# Redesigning a nanobody against an Acidobacteriaceae ATPase

The target was an ATPase from an Acidobacteriaceae bacterium, possibly a single domain of it.

Target sequence: MARGWESKAVESQIEAAENRASRAQKVRATAEEINFERERESLELSRTRVLQDIKSARNARYRDLLNRSLQFLDEKLKALNEKR

Starting nanobody, numbered sequentially like the target: QVQLQESGGGLVQPGGSLRLSCSASGSVEKVRLHGWYRQALGKQRELVANIFLTVFTEYIDSVKGRFTISRDNAKNMVYLQMNSLKPEDTAVYFCNAEEFSERSEDDGDSYWGQGTQVTVSS

Folding the sequences together gives this model.
């Protein structure tokens, strides 16, 4: 009966499309996870460097820039964590 | 000693865009602050934008939302993306780099490029 073959072929095509969509979504999710972790790691490294420089900085203008940078980095990390 | 070289200036119509680039070379290890300044004919040089390290940025009010400063740390490049340009943005634009010493209360050295002309004709 040709109907049985058509129904089976349609089910196979739907399953293949679902597999392609699921694979593409997983690849995007993995790339997004890697980019998120790279951004977070970069911000954390910058924050660590700023904290180190604050310990020894004597120039008033430099300390002001470091403190404002620390505030900015903390705000970015908080915003990044809220996007999870 | 730090050497700075600007590029990307030119003539553009109002509403147009330009991207300025600044190449830094030499002894750049103590440079912490990069900036763009501009000087219109008959006026004092004024700050446009600063970027501290690679993260913290400041802009004068007249360019906020239109200009974006950025830095490529690996290439020692600083950029100024200028959008929605207006005739009042016409000026010579200078790249600036400033050093800071961790162990001194004194300001470090400041370095300047030769400037690049930006002209926005109405």
């Amino acid at each position: 009966m040709a109907r049985g073959w058509e129904s089976k072929a349609v089910e196979s095509q739907i399953e293949a499309a679902e597999n392609r969509a699921s694979r593409a979504q997983k690849v995007r999710a993995t790339a997004e996870e890697i980019n998120f972790e790279r951004e977070r790691e970069s911000l954390e490294l910058s924050r660590t460097r700023v904290l180190q420089d604050i310990k020894s900085a004597r120039n008033a203008r430099y300390r002001d820039l470091l403190n404002r940078s620390l505030q900015f980095l903390d705000e970015k990390l908080k915003a990044l964590n809220e996007k999870r | 000693q730090v050497q700075l070289q600007e590029s990307g200036g030119g003539l553009v119509q109002p509403g147009g865009s330009l991207r300025l680039s600044c190449s830094a070379s030499g002894s750049v290890e103590k440079v912490r602050l990069h900036g763009w300044y501009r000087q219109a004919l008959g006026k004092q040089r004024e700050l446009v934008a600063n970027i501290f390290l690679t993260v913290f940025t400041e802009y004068i009010d007249s360019v906020k939302g239109r200009f974006t400063i950025s830095r490529d740390n690996a290439k020692n490049m600083v950029y100024l993306q200028m959008n929605s340009l207006k005739p009042e943005d016409t000026a010579v634009y200078f790249c600036n780099a400033e050093e800071f010493s961790e162990r001194s209360e004194d300001d470090g050295d400041s370095y300047w490029g030769q400037g690049t002309q930006v002209t926005v004709s109405s």

All structures were computed rather than measured, as was every verdict on whether a change strengthened, weakened or preserved binding.

## Step 1: V55I + E58Q + S104D

In the binder's CDR2, Val55 rested on target Phe72 and Leu73, and Glu58 formed a salt bridge with target Arg68. In CDR3, Ser104 made a backbone hydrogen bond with target Asn59. The predicted effect on binding was neutral, and the starting design remained the incumbent.

Ile55 also reached target Ser69, while Gln58 and Asp104 only grazed the target. Either the extra packing offset the lost polar contacts, or neither mattered much.

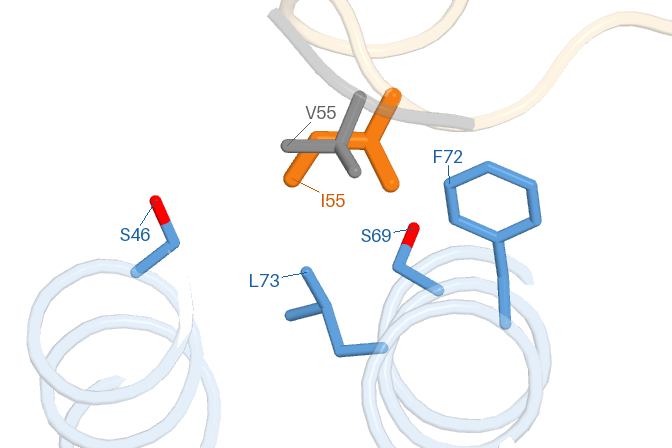
V55I beside target Ser69, Phe72 and Leu73, with the old side chain gray, the new one orange and target residues blue. Only one of the repeated predictions is pictured each time, with dashes for its possible hydrogen bonds; a bond that most other predictions lack is treated as absent in the text.

## Step 2: E58G + E98N + S104A

Binder Glu58 and Glu98 paired with target Arg68 and Arg61, respectively, and Ser104 bonded to the backbone of target Asn59. In this variant, predicted recognition was poorer than in the incumbent.

No reliable binding pose emerged. Removing both carboxylates opposite the arginines was a plausible cause, since step 1 had tolerated losing one.

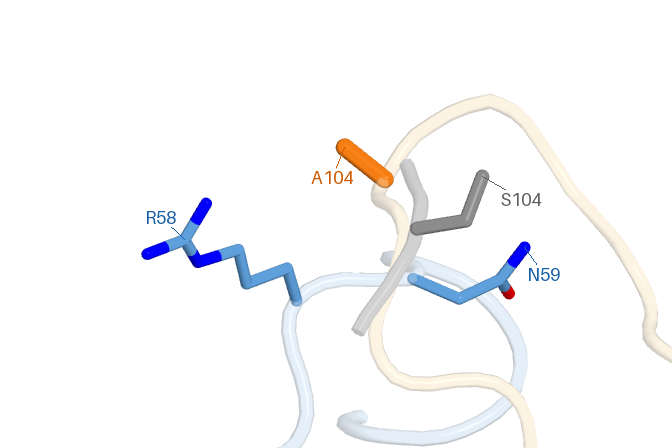
S104A near target Arg58 and Asn59.

## Step 3: R32Y + F56Y + F100L

Binder Arg32, in CDR1, leaned on and hydrogen-bonded to target Tyr62. Phe56 covered target Arg68, Ser69 and Phe72, and Phe100 covered target Arg61, Tyr62 and Leu65. The replacements left predicted affinity about unchanged and were not kept.

Tyr56 preserved its packing, Tyr32 lost the hydrogen bond, and Leu100 fell short of target Leu65. Binder Glu102 gained backbone bonds to target Arg58 and Asn59 while Ser104 lost its own, suggesting that gains and losses balanced as CDR3 shifted.

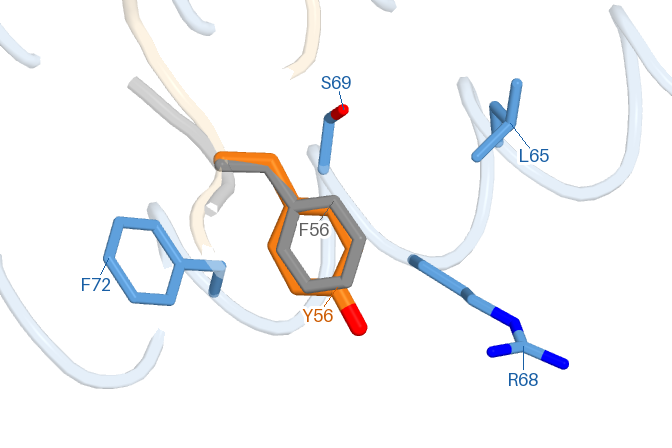
F56Y beside target Arg68, Ser69 and Phe72.

## Step 4: R103Y + S104D + D106L

Binder Arg103 brushed target Arg58, while Ser104 and Asp106 made backbone hydrogen bonds to target Asn59. The computed effect was neutral, so the incumbent stayed.

Both bonds survived, and binder Glu105 gained a salt bridge to target Arg58. Main-chain bonding probably explained why such different side chains were accepted.

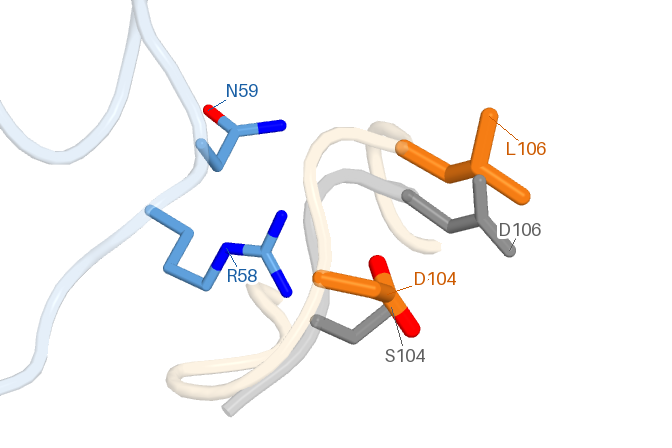
S104D and D106L near target Arg58 and Asn59.

## Step 5: L33S + F52Y + F100Y

Binder Leu33 lightly touched target Arg61 and Leu65. Phe52 sat against target Tyr62, Leu65, Leu66 and Ser69, with Phe100 sharing the first two. Modelled recognition fell below that of the incumbent.

The variant could not be placed with confidence. All three replacements brought hydroxyls toward a largely hydrophobic patch, where shedding their water may have been costly.

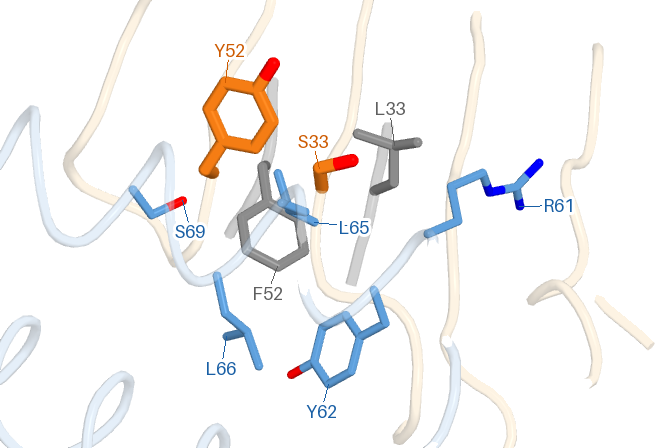
F52Y and L33S facing target Tyr62, Leu65 and Leu66.

## Step 6: R32Q + F52L + S101I + R103E

Binder Arg32 and Phe52 both engaged target Tyr62, Ser101 had no stable partner, and Arg103 skimmed target Arg58. Together the replacements increased predicted affinity, and this design became the incumbent.

Glu103 formed a salt bridge with target Arg58 and a backbone bond with target Ser56. Leu52 held target Tyr62, Leu65 and Leu66, Gln32 still lay on that tyrosine, and Ile101 stayed free. Binder Glu102 no longer crowded the like-charged target Asp53. Better charge matching was a likely contributor, though no replacement was tested alone.

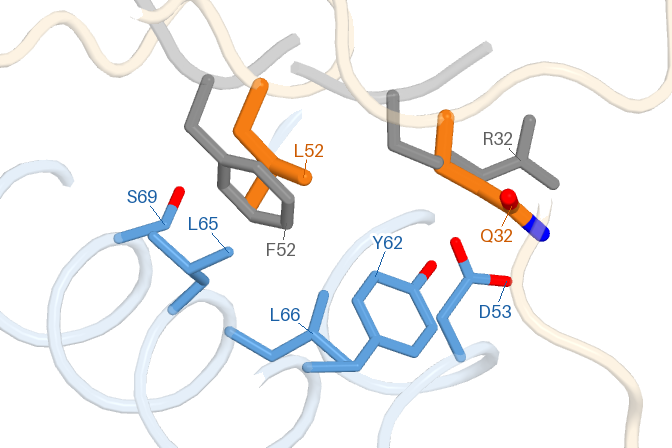
F52L and R32Q around target Tyr62, Leu65 and Leu66.

## Step 7: Q32V + F56H + E103Q

Binder Gln32 touched target Tyr62, Phe56 spanned target Arg68, Ser69 and Phe72, and Glu103 engaged target Ser56 and Arg58. The predicted effect was unfavorable.

Val32 kept its contact, but the smaller, more polar His56 lost target Arg68, and the uncharged Gln103 lost the salt bridge. Either loss could have contributed.

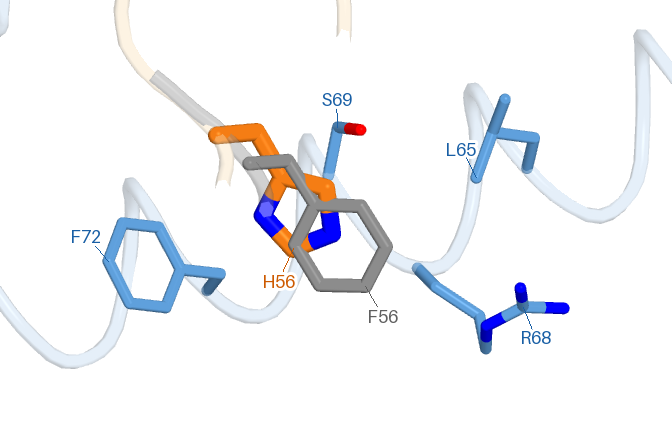
F56H beside target Arg68, Ser69 and Phe72.

## Step 8: E102V + D106S + G108S

Binder Glu102 lay against target Ser56, Asp106 made a backbone bond to target Asn59, and Gly108 had no lasting contact. Predicted recognition improved over the incumbent, and all three replacements were carried forward.

Val102 settled onto target Ala57 and Tyr62 and bonded to the backbone of target Arg58, while both new serines made only glancing contact. Binder Glu105 gained a backbone bond with target Ala60, and Phe100 regained target Leu65, lost in step 6, although Glu103 left target Ser56. A compact, uncharged residue at 102 may have let CDR3 fit the target's loop more closely.

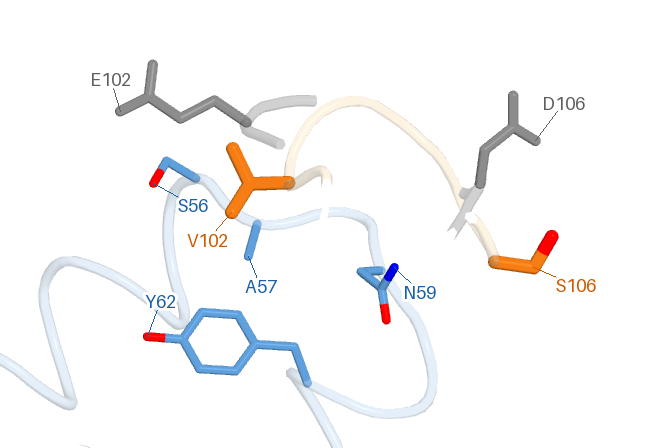
E102V and D106S near target Ala57, Asn59 and Tyr62.

## Step 9: T54Y + E103I + S104Q

Binder Thr54 and Glu103 just reached target Ser46 and Arg58, respectively, and Ser104 held its backbone bond with target Asn59. The replacements sharply decreased predicted affinity.

Tyr54 brushed target Arg49, Ile103 still skimmed target Arg58, and Gln104 kept the bond. These contacts did not explain the drop.

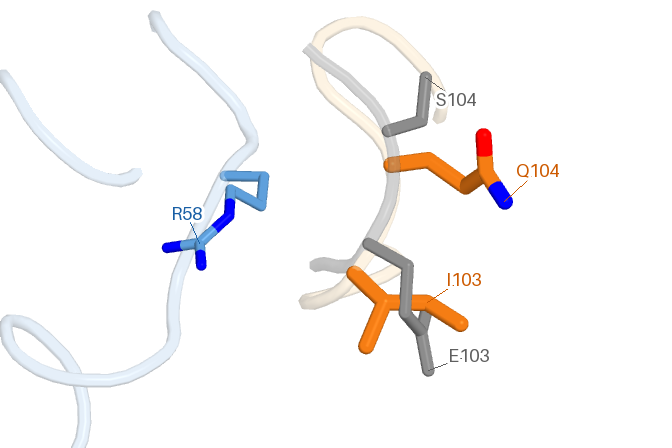
S104Q and E103I near target Arg58.

## Step 10: T54E + V55I + V102T + D109Y

Binder Thr54 grazed target Ser46, Val55 now lay on target Ser46 and Leu73, and Val102 on target Ala57 and Tyr62. Asp109 had no regular partner. The expected effect on binding was neutral, leaving the incumbent in place.

Ile55 and Thr102 reproduced the old contacts, while Glu54 and Tyr109 made no stable ones. Threonine has nearly valine's shape, which presumably mattered more here than polarity.

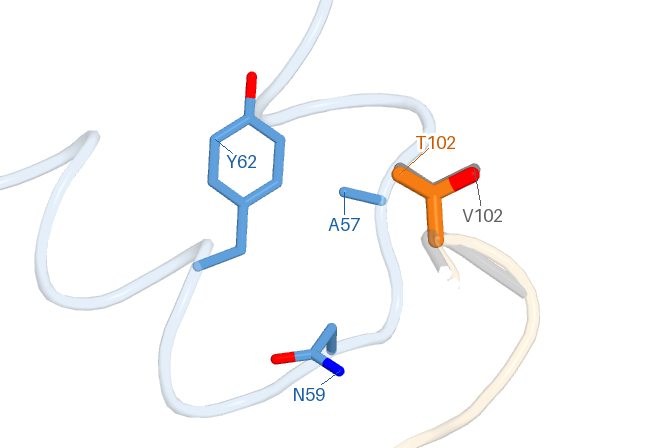
V102T beside target Ala57, Asn59 and Tyr62.

## Step 11: T54N + F100W + E105K

Binder Thr54 sat at the margin, Phe100 nestled among target Asn59, Arg61, Tyr62 and Leu65, and Glu105 bonded to the backbone of target Ala60. Computed recognition was far poorer than in the incumbent.

Trp100 retained only target Tyr62, from which binder Leu52 and Val102 both withdrew. Lys105 lost the Ala60 bond and lay against target Arg58, and Asn54 was free. The bulky indole may have disrupted the cluster, with charge repulsion perhaps adding to the cost.

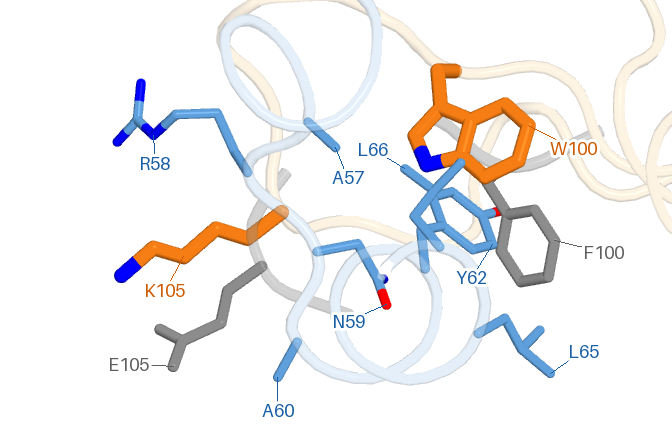
F100W and E105K near target Arg58, Ala60, Tyr62 and Leu65.

## Step 12: L52R + E58W + F100W + D107S

Binder Leu52 and Phe100 covered target Tyr62 and Leu65, Glu58 paired with target Arg68, and Asp107 made a backbone bond to target Asn59. Predicted affinity decreased steeply.

There was no trustworthy pose to inspect. A charge at the hydrophobic patch, a lost salt bridge and another tryptophan at 100 were all plausible causes.

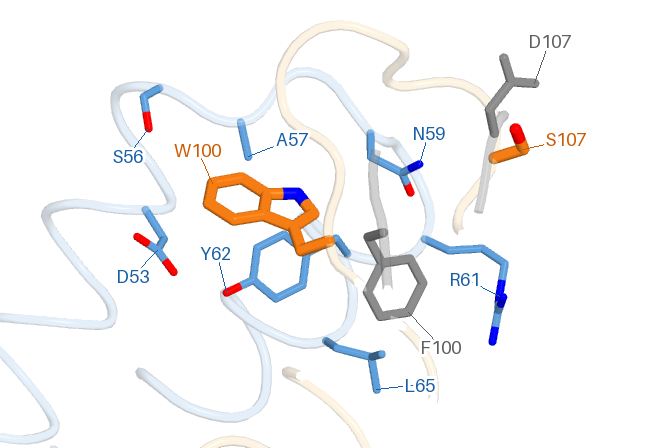
F100W and D107S, laid onto the earlier design's pose, near target Asn59, Arg61, Tyr62 and Leu65.

## Step 13: L53G + D107G + S110Q

Binder Leu53 had leaned on target Arg49 since step 6, Asp107 bonded to target Asn59 through the backbone, and Ser110 had no consistent contact. The predicted effect was favorable, making this the new incumbent.

Gly53 gave up its contact, Gly107 kept the bond, and Gln110 remained free. Binder Val55 returned to target Phe72, and Ile101 gained a backbone bond to target Asn59. The glycines may have allowed both loops to settle better.

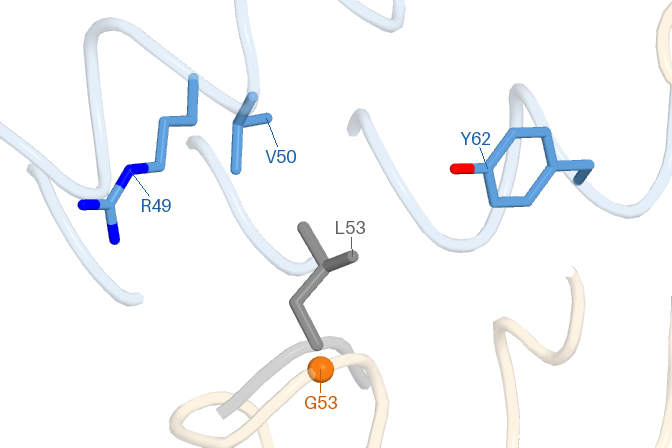
L53G near target Arg49, Val50 and Tyr62.

## Step 14: V55H + S104Y + S106P + S108W

Binder Val55 rested on target Phe72 and Ser104 bonded to target Asn59, while Ser106 and Ser108 brushed target Asn59 and Arg61, respectively. Predicted recognition was much poorer than in the incumbent.

His55 only skimmed the helical surface, and the other new residues made little contact. Binder Tyr104 and Ile101 both lacked the earlier bonds to target Asn59. Added bulk and a rigid proline may have distorted CDR3.

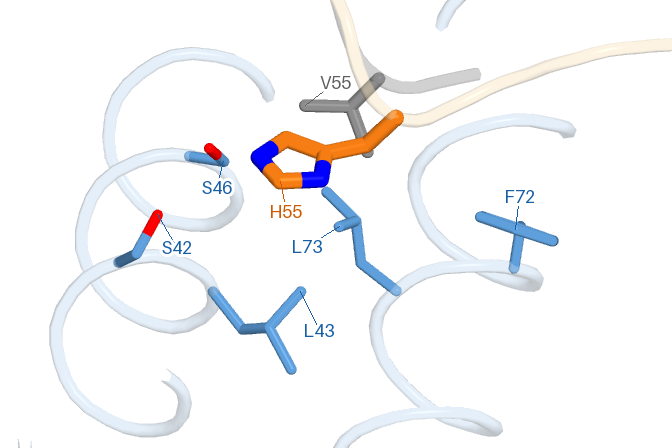
V55H among target Ser46, Phe72 and Leu73.

## Step 15: L52I + F56W + S108D

Binder Leu52 met target Tyr62, Leu65 and Leu66, Phe56 met target Arg68, Ser69 and Phe72, and Ser108 grazed target Arg61. The replacements greatly decreased modelled affinity.

No convincing pose was found. Branching next to the backbone at 52, or a larger ring at 56, may have fitted the helix badly.

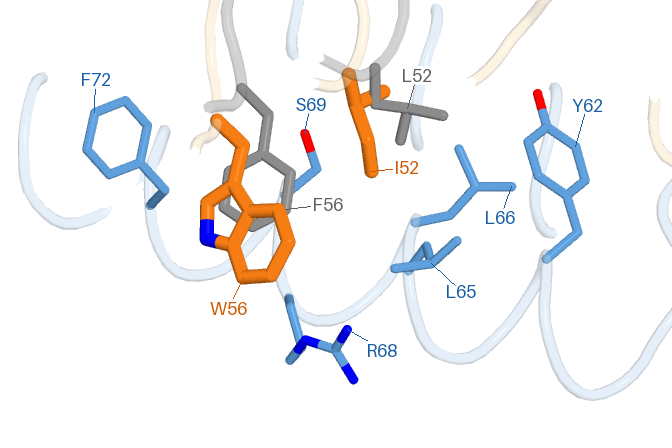
F56W and L52I along target Tyr62, Leu65, Arg68 and Phe72.

## Step 16: E103D + E105P + D109Y

Binder Glu103 made a backbone bond to target Arg58, Glu105 formed a salt bridge with that arginine and a backbone bond with target Ala60, and Asp109 was free. The predicted effect was neutral, and the incumbent stood.

Asp103 made only slight contact, Tyr109 stayed free, and binder Val102 lost target Ala57. Pro105 kept the backbone bond, suggesting that the salt bridge was dispensable.

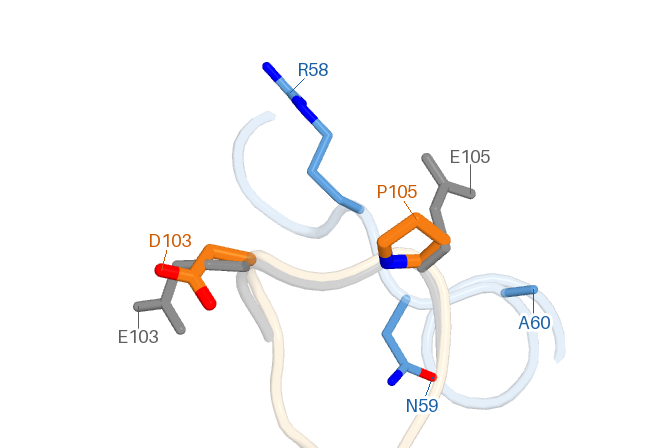
E105P and E103D near target Arg58, Asn59 and Ala60.

## The resulting design

The best design came from step 13 and carried R32Q + F52L + L53G + S101I + E102V + R103E + D106S + D107G + G108S + S110Q. Its predicted binding was far better than at the start, with moderate confidence in the interface.

Final sequence: QVQLQESGGGLVQPGGSLRLSCSASGSVEKVQLHGWYRQALGKQRELVANILGTVFTEYIDSVKGRFTISRDNAKNMVYLQMNSLKPEDTAVYFCNAEEFIVESESGSDQYWGQGTQVTVSS

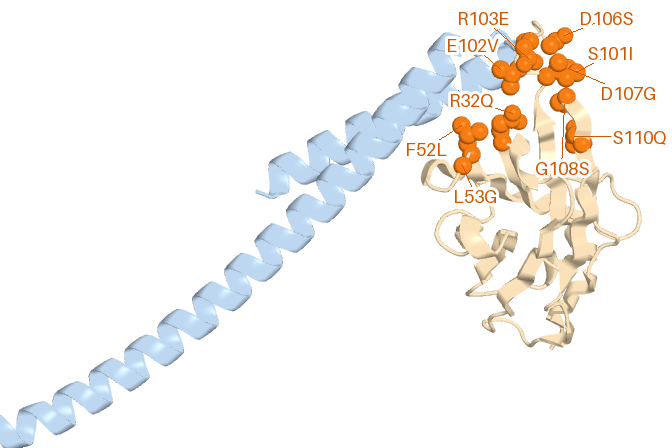
The final complex, with the target pale blue, the binder pale orange and side chains that differ from the start as orange spheres.

## What this target wants from a binder

The predictions favored close hydrophobic packing along the target helix from Tyr62 to Phe72. On the binder, that meant leucine or phenylalanine at 52 and 100, valine or isoleucine at 55, and phenylalanine or tyrosine at 56. Valine or threonine at 102 completed the cluster around target Tyr62.

Binder Glu58 and Glu98 matched target Arg68 and Arg61, although the former could be spared in one variant. The target's Ala57 to Ala60 stretch was held mainly through backbone bonds from CDR3, with an acid at 103 and small residues at 106 to 108 in the best design. Glycine at 53 belonged to the same design.

The predictions argued against tryptophan at 100, tyrosine, arginine or isoleucine at 52, histidine at 55 or 56, tryptophan at 56, and removing both Glu58 and Glu98. Because replacements always came in groups, these preferences remained inferences.